Student: The target is a chemotaxis protein from an unclassified Mariprofundus, with this sequence: MLQVVIAGSEVLIRSSEIREVVRPLPLTKVPMGPDHILGLANIHGQIVSVIDAGKVSSLPSINSSDNNSSRARFLVLRHPVMHVGLRVDEVKRLRKVDNQMLNRKKNGDDAVYVVEIDGFTFDVLDTSKLFH

The starting binder is a nanobody: QVQLQESGGGLVQSGGSLRLSCAASRNISLLPVMGWYRQAPGNQRELVASIVGLVFTKYVDSVKGRFTISRDIAENTVYLQMNSLNPEDTAVYYCKGQELISGELVAYWGKGTQVTVSS

A model of the two together, with the target as the first chain:
């Protein structure tokens, strides 16, 4: 799993959900678009809709949305037809996660997963919810 | 050569519902931005709802809670579910699609579908 920083919180994202990680690119704004859409970019020949991960997450927030951060990255998500990117504040490292480290939390009908590593608990951000 | 075709307009009683559809040409890629606009006689065309992807939506305040924009990826079609209609919703409704070409947003418009809400 990839460990990233979103709005001051560290979370994990399954590497299988990520097509590529790129440095931030200039974005074309969408007039009258949803507030959490930062814009559109052409990334390797595909038009990607880039969103602020901090605004689509229910995580605690310090409300830092500085797009000029040298640590910020765009995570281009894996989907066969819909190209969405997440702006994250930082990409830390890859983490190897065994099934024993993965815990399920119930939140209504949705599965919410957490991972415990060395006494720290990380939420798992499920990017599939961005396509449903 | 992008073509957008609206359907589902018509006459409905106040408090009623309609579902608008906007089909894009089957041989085109999924447009990153889709939206619904409306124009009543004597007014400017105004945003009703927009969608990026499947879940990133925006609504004008006057329709929030009553209207829902959605997409069907497989059919390359965008919908507007309109509930609790009132006479002020009477307008021609236009579908708009946008794509990024050489760093610029390019817009495509449907021909419009009339929605009439009687009191």
């Amino acid at each position: 799993m990839l460990q990233v920083v979103i709005a001051g919180s560290e979370v994990l994202i399954r590497s299988s959900e990520i097509r590529e990680v790129v440095r931030p690119l200039p974005l074309t704004k969408v007039p009258m678009g949803p507030d959490h859409i930062l814009g559109l970019a052409n990334i390797h020949g595909q038009i990607v809709s880039v969103i602020d991960a901090g605004k689509v997450s229910s995580l605690p927030s310090i409300n830092s949305s500085d797009n000029n951060s040298s640590r910020a990255r765009f995570l281009v998500l894996r989907h066969p037809v819909m190209h969405v990117g997440l702006r994250v504040d930082e990409v830390k490292r890859l983490r190897k996660v065994d099934n024993q480290m993965l815990n399920r939390k119930k939140n209504g009908d949705d599965a919410v997963y957490v991972v415990e590593i060395d006494g720290f608990t990380f939420d798992v951000l499920d990017t599939s919810k961005l396509f449903h | 050569q992008v073509q957008l075709q609206e359907s589902g307009g018509g006459l409905v009683q106040s408090g009623g519902s309609l579902r608008l559809s906007c089909a894009a040409s089957r041989n085109i890629s999924l447009l990153p931005v889709m939206g619904w606009y409306r124009q009543a006689p004597g007014n400017q065309r105004e945003l009703v709802a927009s969608i990026v992807g499947l879940v990133f939506t925006k609504y004008v305040d006057s329709v929030k809670g009553r209207f829902t924009i959605s997409r069907d990826i497989a059919e390359n079609t965008v919908y507007l579910q309109m509930n609790s209609l009132n006479p002020e919703d009477t307008a021609v409704y236009y579908c708009k699609g946008q794509e990024l070409i050489s760093g610029e947003l390019v817009a495509y418009w449907g021909k419009g579908t009339q929605v009439t809400v009687s009191s």

Where does it sit?

Tutor: On a largely hydrophobic surface that includes the target's T28 to I37 loop, strand residues L40, I47 and I51, M82, and helix residues L130 and F131. All structures and binding outcomes here come from computation, not experiment. Numbering is sequential along each chain, without an antibody scheme, and each trial mutates the parent sequence, meaning the best design so far.

Student: Would L30F+S50G+F56Y+L100A bind less well than the parent sequence?

Tutor: Yes, far less well in the prediction, with no reliable pose. Glycine removes the binder's S50 hydroxyl, which hydrogen-bonds to the target's M32 backbone, alanine shortens L100, and tyrosine adds a hydroxyl in F56's mostly nonpolar surroundings. Any of these could contribute.

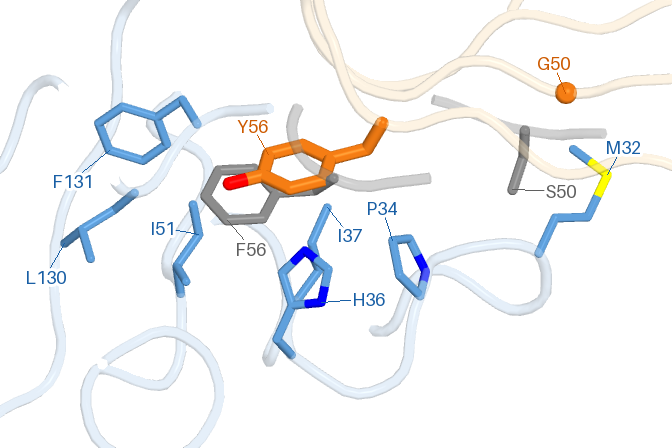
Binder mutations F56Y and S50G, old side chains gray and new orange, with target residues including M32, I37 and I51 in blue. In every panel, a dashed line is a polar contact in that particular model; the description keeps to bonds found in a majority of the models.

Student: What's the predicted binding outcome of P32I+L54E+V55P+L105S?

Tutor: A large reduction, and no dependable placement. The binder's L54 lies against target M82 and F131, where a charge may be unwelcome, while proline at binder position 55 could distort CDR2.

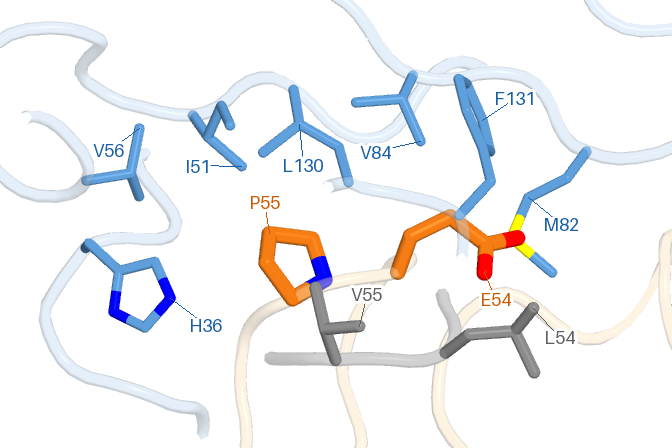
V55P and L54E, laid onto the parent's pose, near target M82, L130 and F131.

Student: Does L30I+G53S+F56Y+L100G favour binding or disfavour it?

Tutor: It is predicted to disfavour it strongly. No convincing complex emerges, but glycine cannot supply the side chain that binder L100 rests on target T28, L40, A41 and I47, which is one plausible cause.

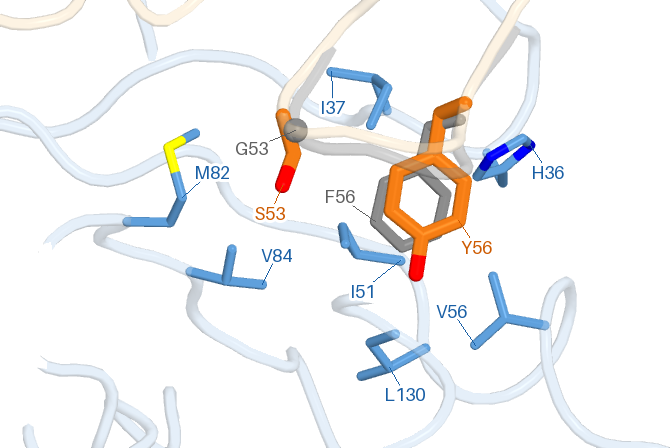
F56Y and G53S, with target H36, I37, I51 and M82.

Student: Claim: P32Y+S50T+F56N+G103Q is a better binder than the parent sequence. Agree or disagree?

Tutor: Disagree; it is predicted to bind worse. The binder's Y32 gains hydrogen bonds to target S49 and H83, and its N56 bonds to target H36. However, T50 loses the bond to the target's M32 backbone, and asparagine covers less hydrophobic surface than phenylalanine. The new bonds apparently fail to compensate.

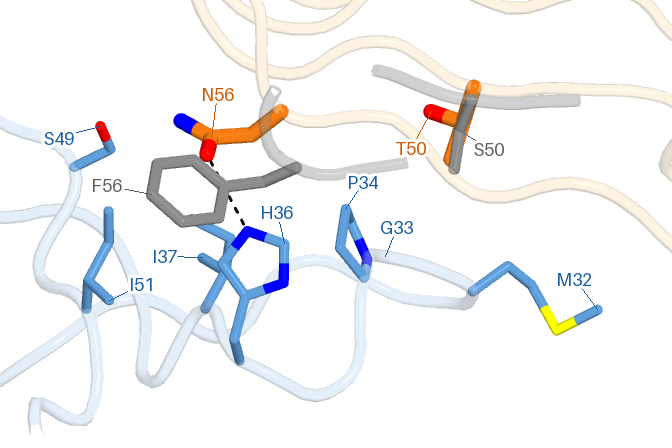
F56N and S50T, with target M32, H36 and I37.

Student: Characterise the binding outcome of S50W+L54V+V55H+L100M.

Tutor: Greatly impaired predicted binding, without a trustworthy pose. Tryptophan may be too bulky where binder S50 meets target M32, and the other mutations all alter hydrophobic contact residues.

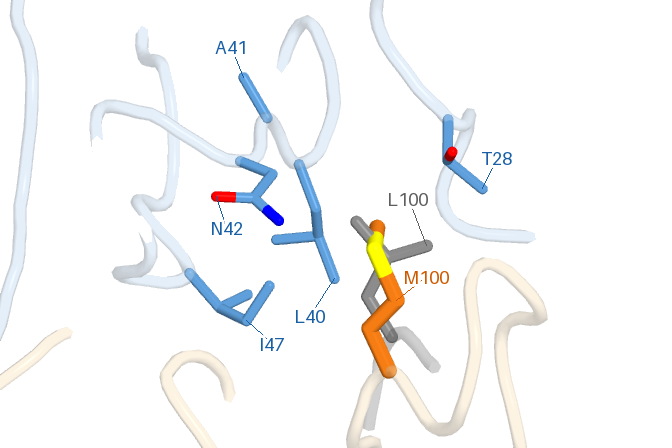
L100M, with target T28, L40 and I47.

Student: Does L54F+T57V+K58I+L100W disrupt the binder's association with the target?

Tutor: Yes, modelled association is severely disrupted, leaving the placement uncertain. Larger rings may not fit where the binder's L54 meets target M82 and F131, or its L100 meets target L40 and I47.

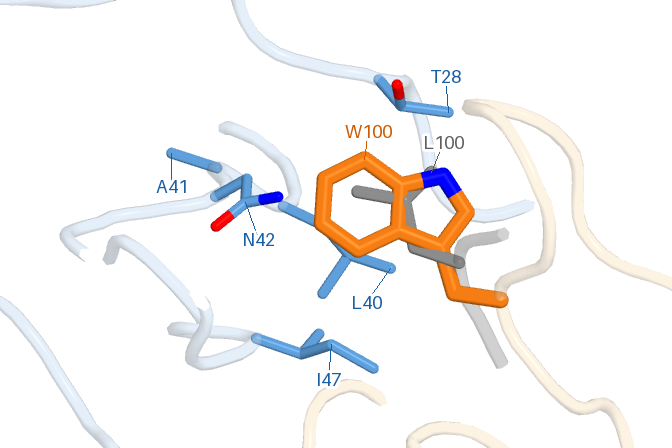
L100W, with target L40, A41 and I47.

Student: Would L30F+L54F+F56L+K58Y bind less well than the parent sequence?

Tutor: Yes, it is expected to bind less well. The binder's L56 keeps only target I51 from the broad patch phenylalanine covers, and its F54 merely grazes target M82. Binder S50 also loses its hydrogen bond, suggesting a generally looser CDR2.

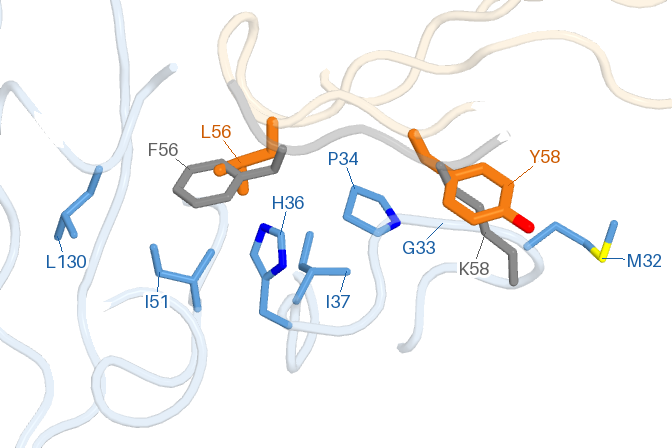
F56L and K58Y, with target G33, P34 and I51.

Student: What's the binding outcome of S29A+L54T+E104K+A107S?

Tutor: A predicted improvement, so this becomes the parent sequence. The binder's T54 stays against target M82 and adds hydrogen bonds to the backbone of target F131 and H132. The other mutated residues make no consistent contact, so the small, polar threonine is the likeliest contributor, though it is not tested alone.

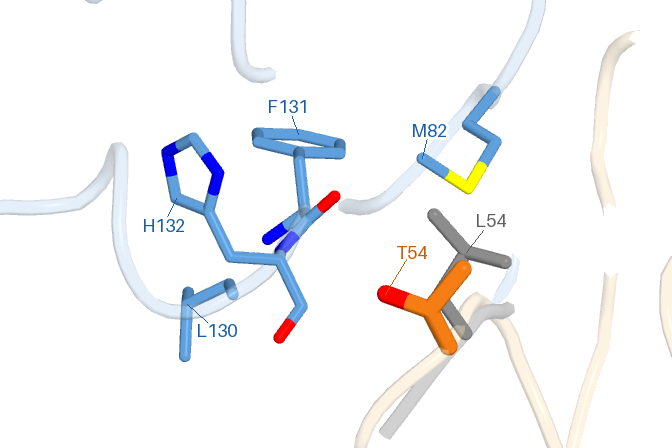
L54T, with target M82, F131 and H132.

Student: Does L30I+P32G+G35F+L100F favour binding or disfavour it?

Tutor: It heavily disfavours computed binding. Binder positions 30 and 32 let go of target M82 and L40 respectively, and F100 retains only target I47. The binder's F35 now presses on target M32, seemingly too little to offset those losses.

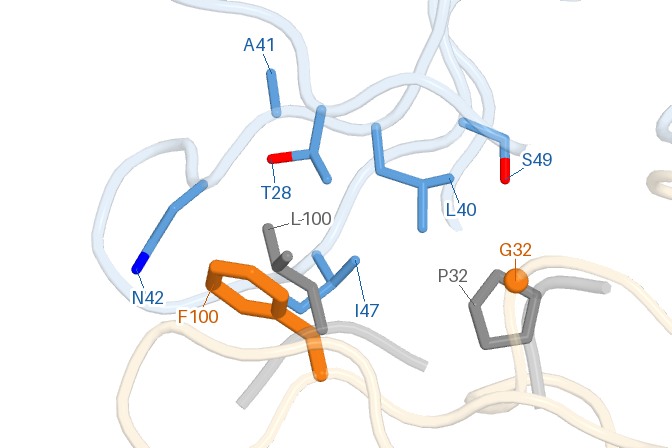
L100F and P32G, with target T28, L40 and I47.

Student: Claim: V33A+T54G+V55I+G103A binds better than the parent sequence. Agree or disagree?

Tutor: Agree, it is predicted to bind better, and it becomes the parent sequence. The binder's G54 gives up threonine's contacts, but its I55 now lies on target M82 and F131 instead of L130 and H132. Binder F56 shifts from target P34, V56 and L130 toward S49 and V84, and the binder's A103 backbone hydrogen-bonds to target T28. Flexible glycine beside a larger hydrophobe may let CDR2 settle better, although no single mutation can take the credit.

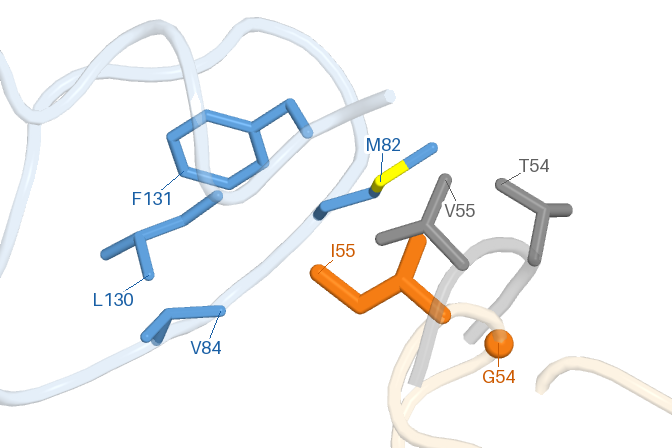
V55I and T54G, with the old binder laid onto the new pose, near target M82, V84 and F131.

Student: Characterise the binding outcome of G54L+I55G+K58Y+A103G.

Tutor: Sharply impaired binding, by prediction. The binder's G55 loses isoleucine's hold on target M82 and F131, and its L54 recovers only the former. Binder Y58 keeps target P34 but loses G33. The bond to target T28 survives, so the CDR2 mutations look more responsible.

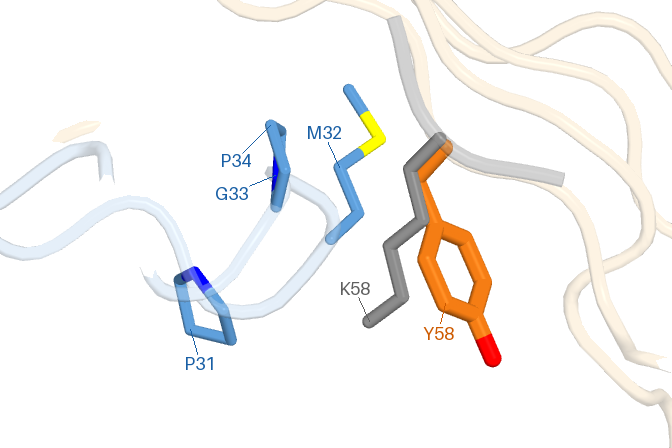
K58Y, with target M32, G33 and P34.

Student: Does G53Y+I55Y+K58Q+L100Y disrupt association with the target?

Tutor: Yes, predicted association is badly disrupted, with no credible pose. Tyrosines replace a tiny glycine near target S49 and aliphatic side chains on target M82 and I47, so crowding is a reasonable guess.

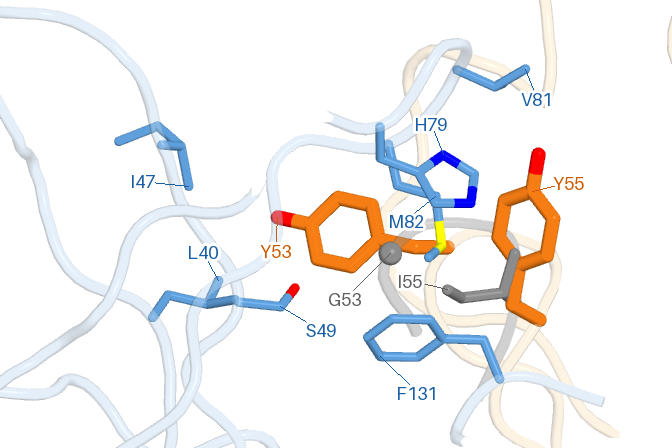
I55Y and G53Y, with target S49, M82 and F131.

Student: Would G35S+V52I+K104V+L105S bind less well than the parent sequence?

Tutor: Yes, much less well as modelled, and its position is unresolved. Serine removes the hydrophobic side chain that binder L105 lays on target T28 and V30. Enlarging binder V52 might also crowd target I37.

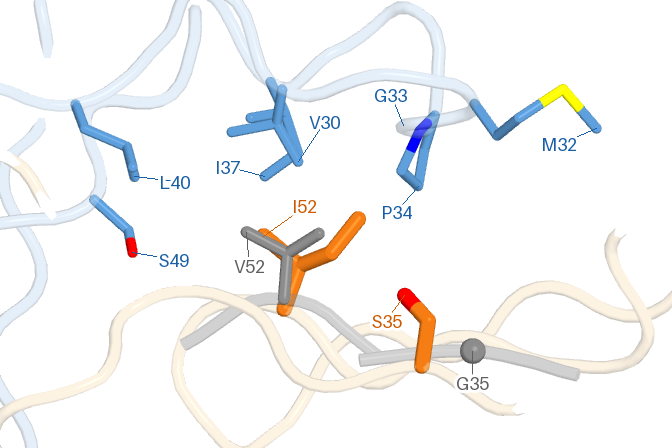
V52I and G35S, with target M32, P34 and I37.

Student: What's the binding outcome of A33V+I55V+K58Y+A103G?

Tutor: A large predicted reduction. The binder's V55 keeps target M82 but no longer reaches F131. Although binder Y58 lies along target M32 to P34, the binder's Y37 and S50 lose their hold on M32, hydrogen bond included. Either loss could matter.

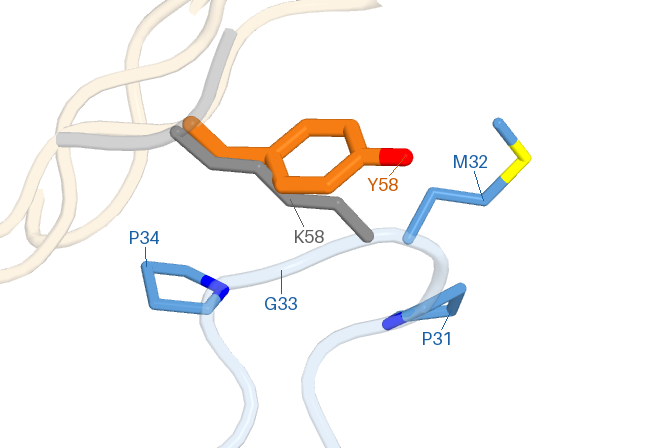
K58Y, beside the target's P31 to P34 stretch.

Student: Does A33M+G35Y+S50G+T57I favour binding or disfavour it?

Tutor: It strongly disfavours predicted binding, and no reliable complex results. Small binder residues bordering target M32 become bulky while the binder's S50 hydroxyl disappears, which may spoil the fit around that methionine.

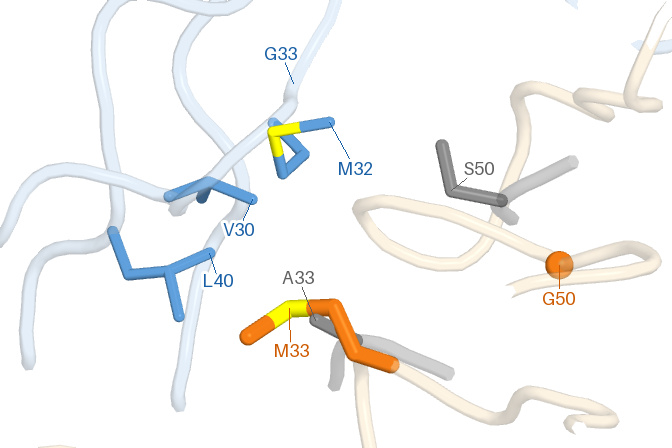
A33M and S50G, with target V30, M32 and G33.

Student: Claim: V52G+F56M+L100V+L105I is a better binder than the parent sequence. Agree or disagree?

Tutor: Disagree; computed binding is far worse. The binder's G52 only brushes target I37, and its M56 trades target H36, S49 and V84 for P34 and V56. Its V100 and I105 move off target T28, I47 and V30 onto L40 and P31. Shape seems to matter as well as hydrophobicity.

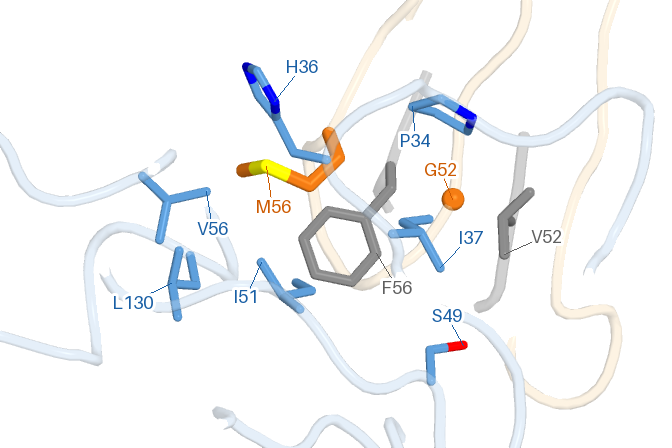
F56M and V52G, with target P34, I37 and I51.

Student: Which design is best overall?

Tutor: The one carrying S29A+V33A+L54G+V55I+G103A+E104K+A107S, which has a confidently modelled interface and is predicted to bind far better than the start: QVQLQESGGGLVQSGGSLRLSCAASRNIALLPAMGWYRQAPGNQRELVASIVGGIFTKYVDSVKGRFTISRDIAENTVYLQMNSLNPEDTAVYYCKGQELISAKLVSYWGKGTQVTVSS

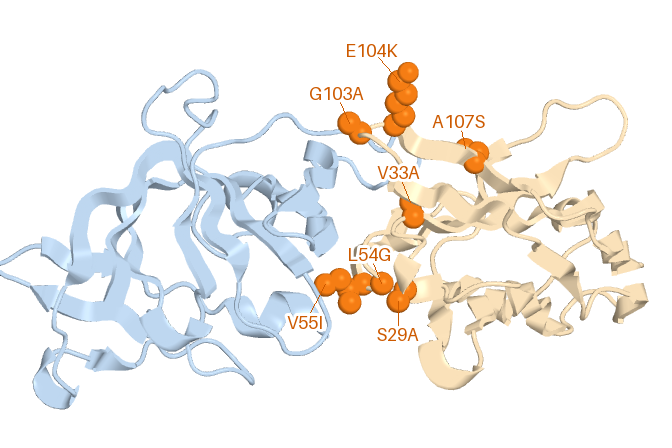
The final complex, target pale blue and binder pale orange, with side chains that differ from the start as orange spheres.

Student: What does this target want from a binder?

Tutor: The predictions favour closely fitted hydrophobic side chains. In the binder's CDR2, that means phenylalanine at 56 against target H36, I37, S49, I51 and V84, isoleucine at 55 on target M82 and F131 with a small residue at binder position 54, and valine at 52 on target I37. In its other loops, P32 covers target L40 and I47, leucines at 100 and 105 span target T28, V30 and I47, and the backbone at 103 bonds to target T28.

They also favour keeping target M32 surrounded by the binder's Y37, L47, Q98 and hydrogen-bonding S50, with binder K58 alongside target G33 and P34.

Because the mutations come in groups, the warnings are inferences: avoid replacing the binder's S50, F56, K58 or L100, shrinking its I55, or adding bulky rings at its positions 35 and 53. Extra hydrogen bonds should not be expected to repay the loss of broad hydrophobic contact.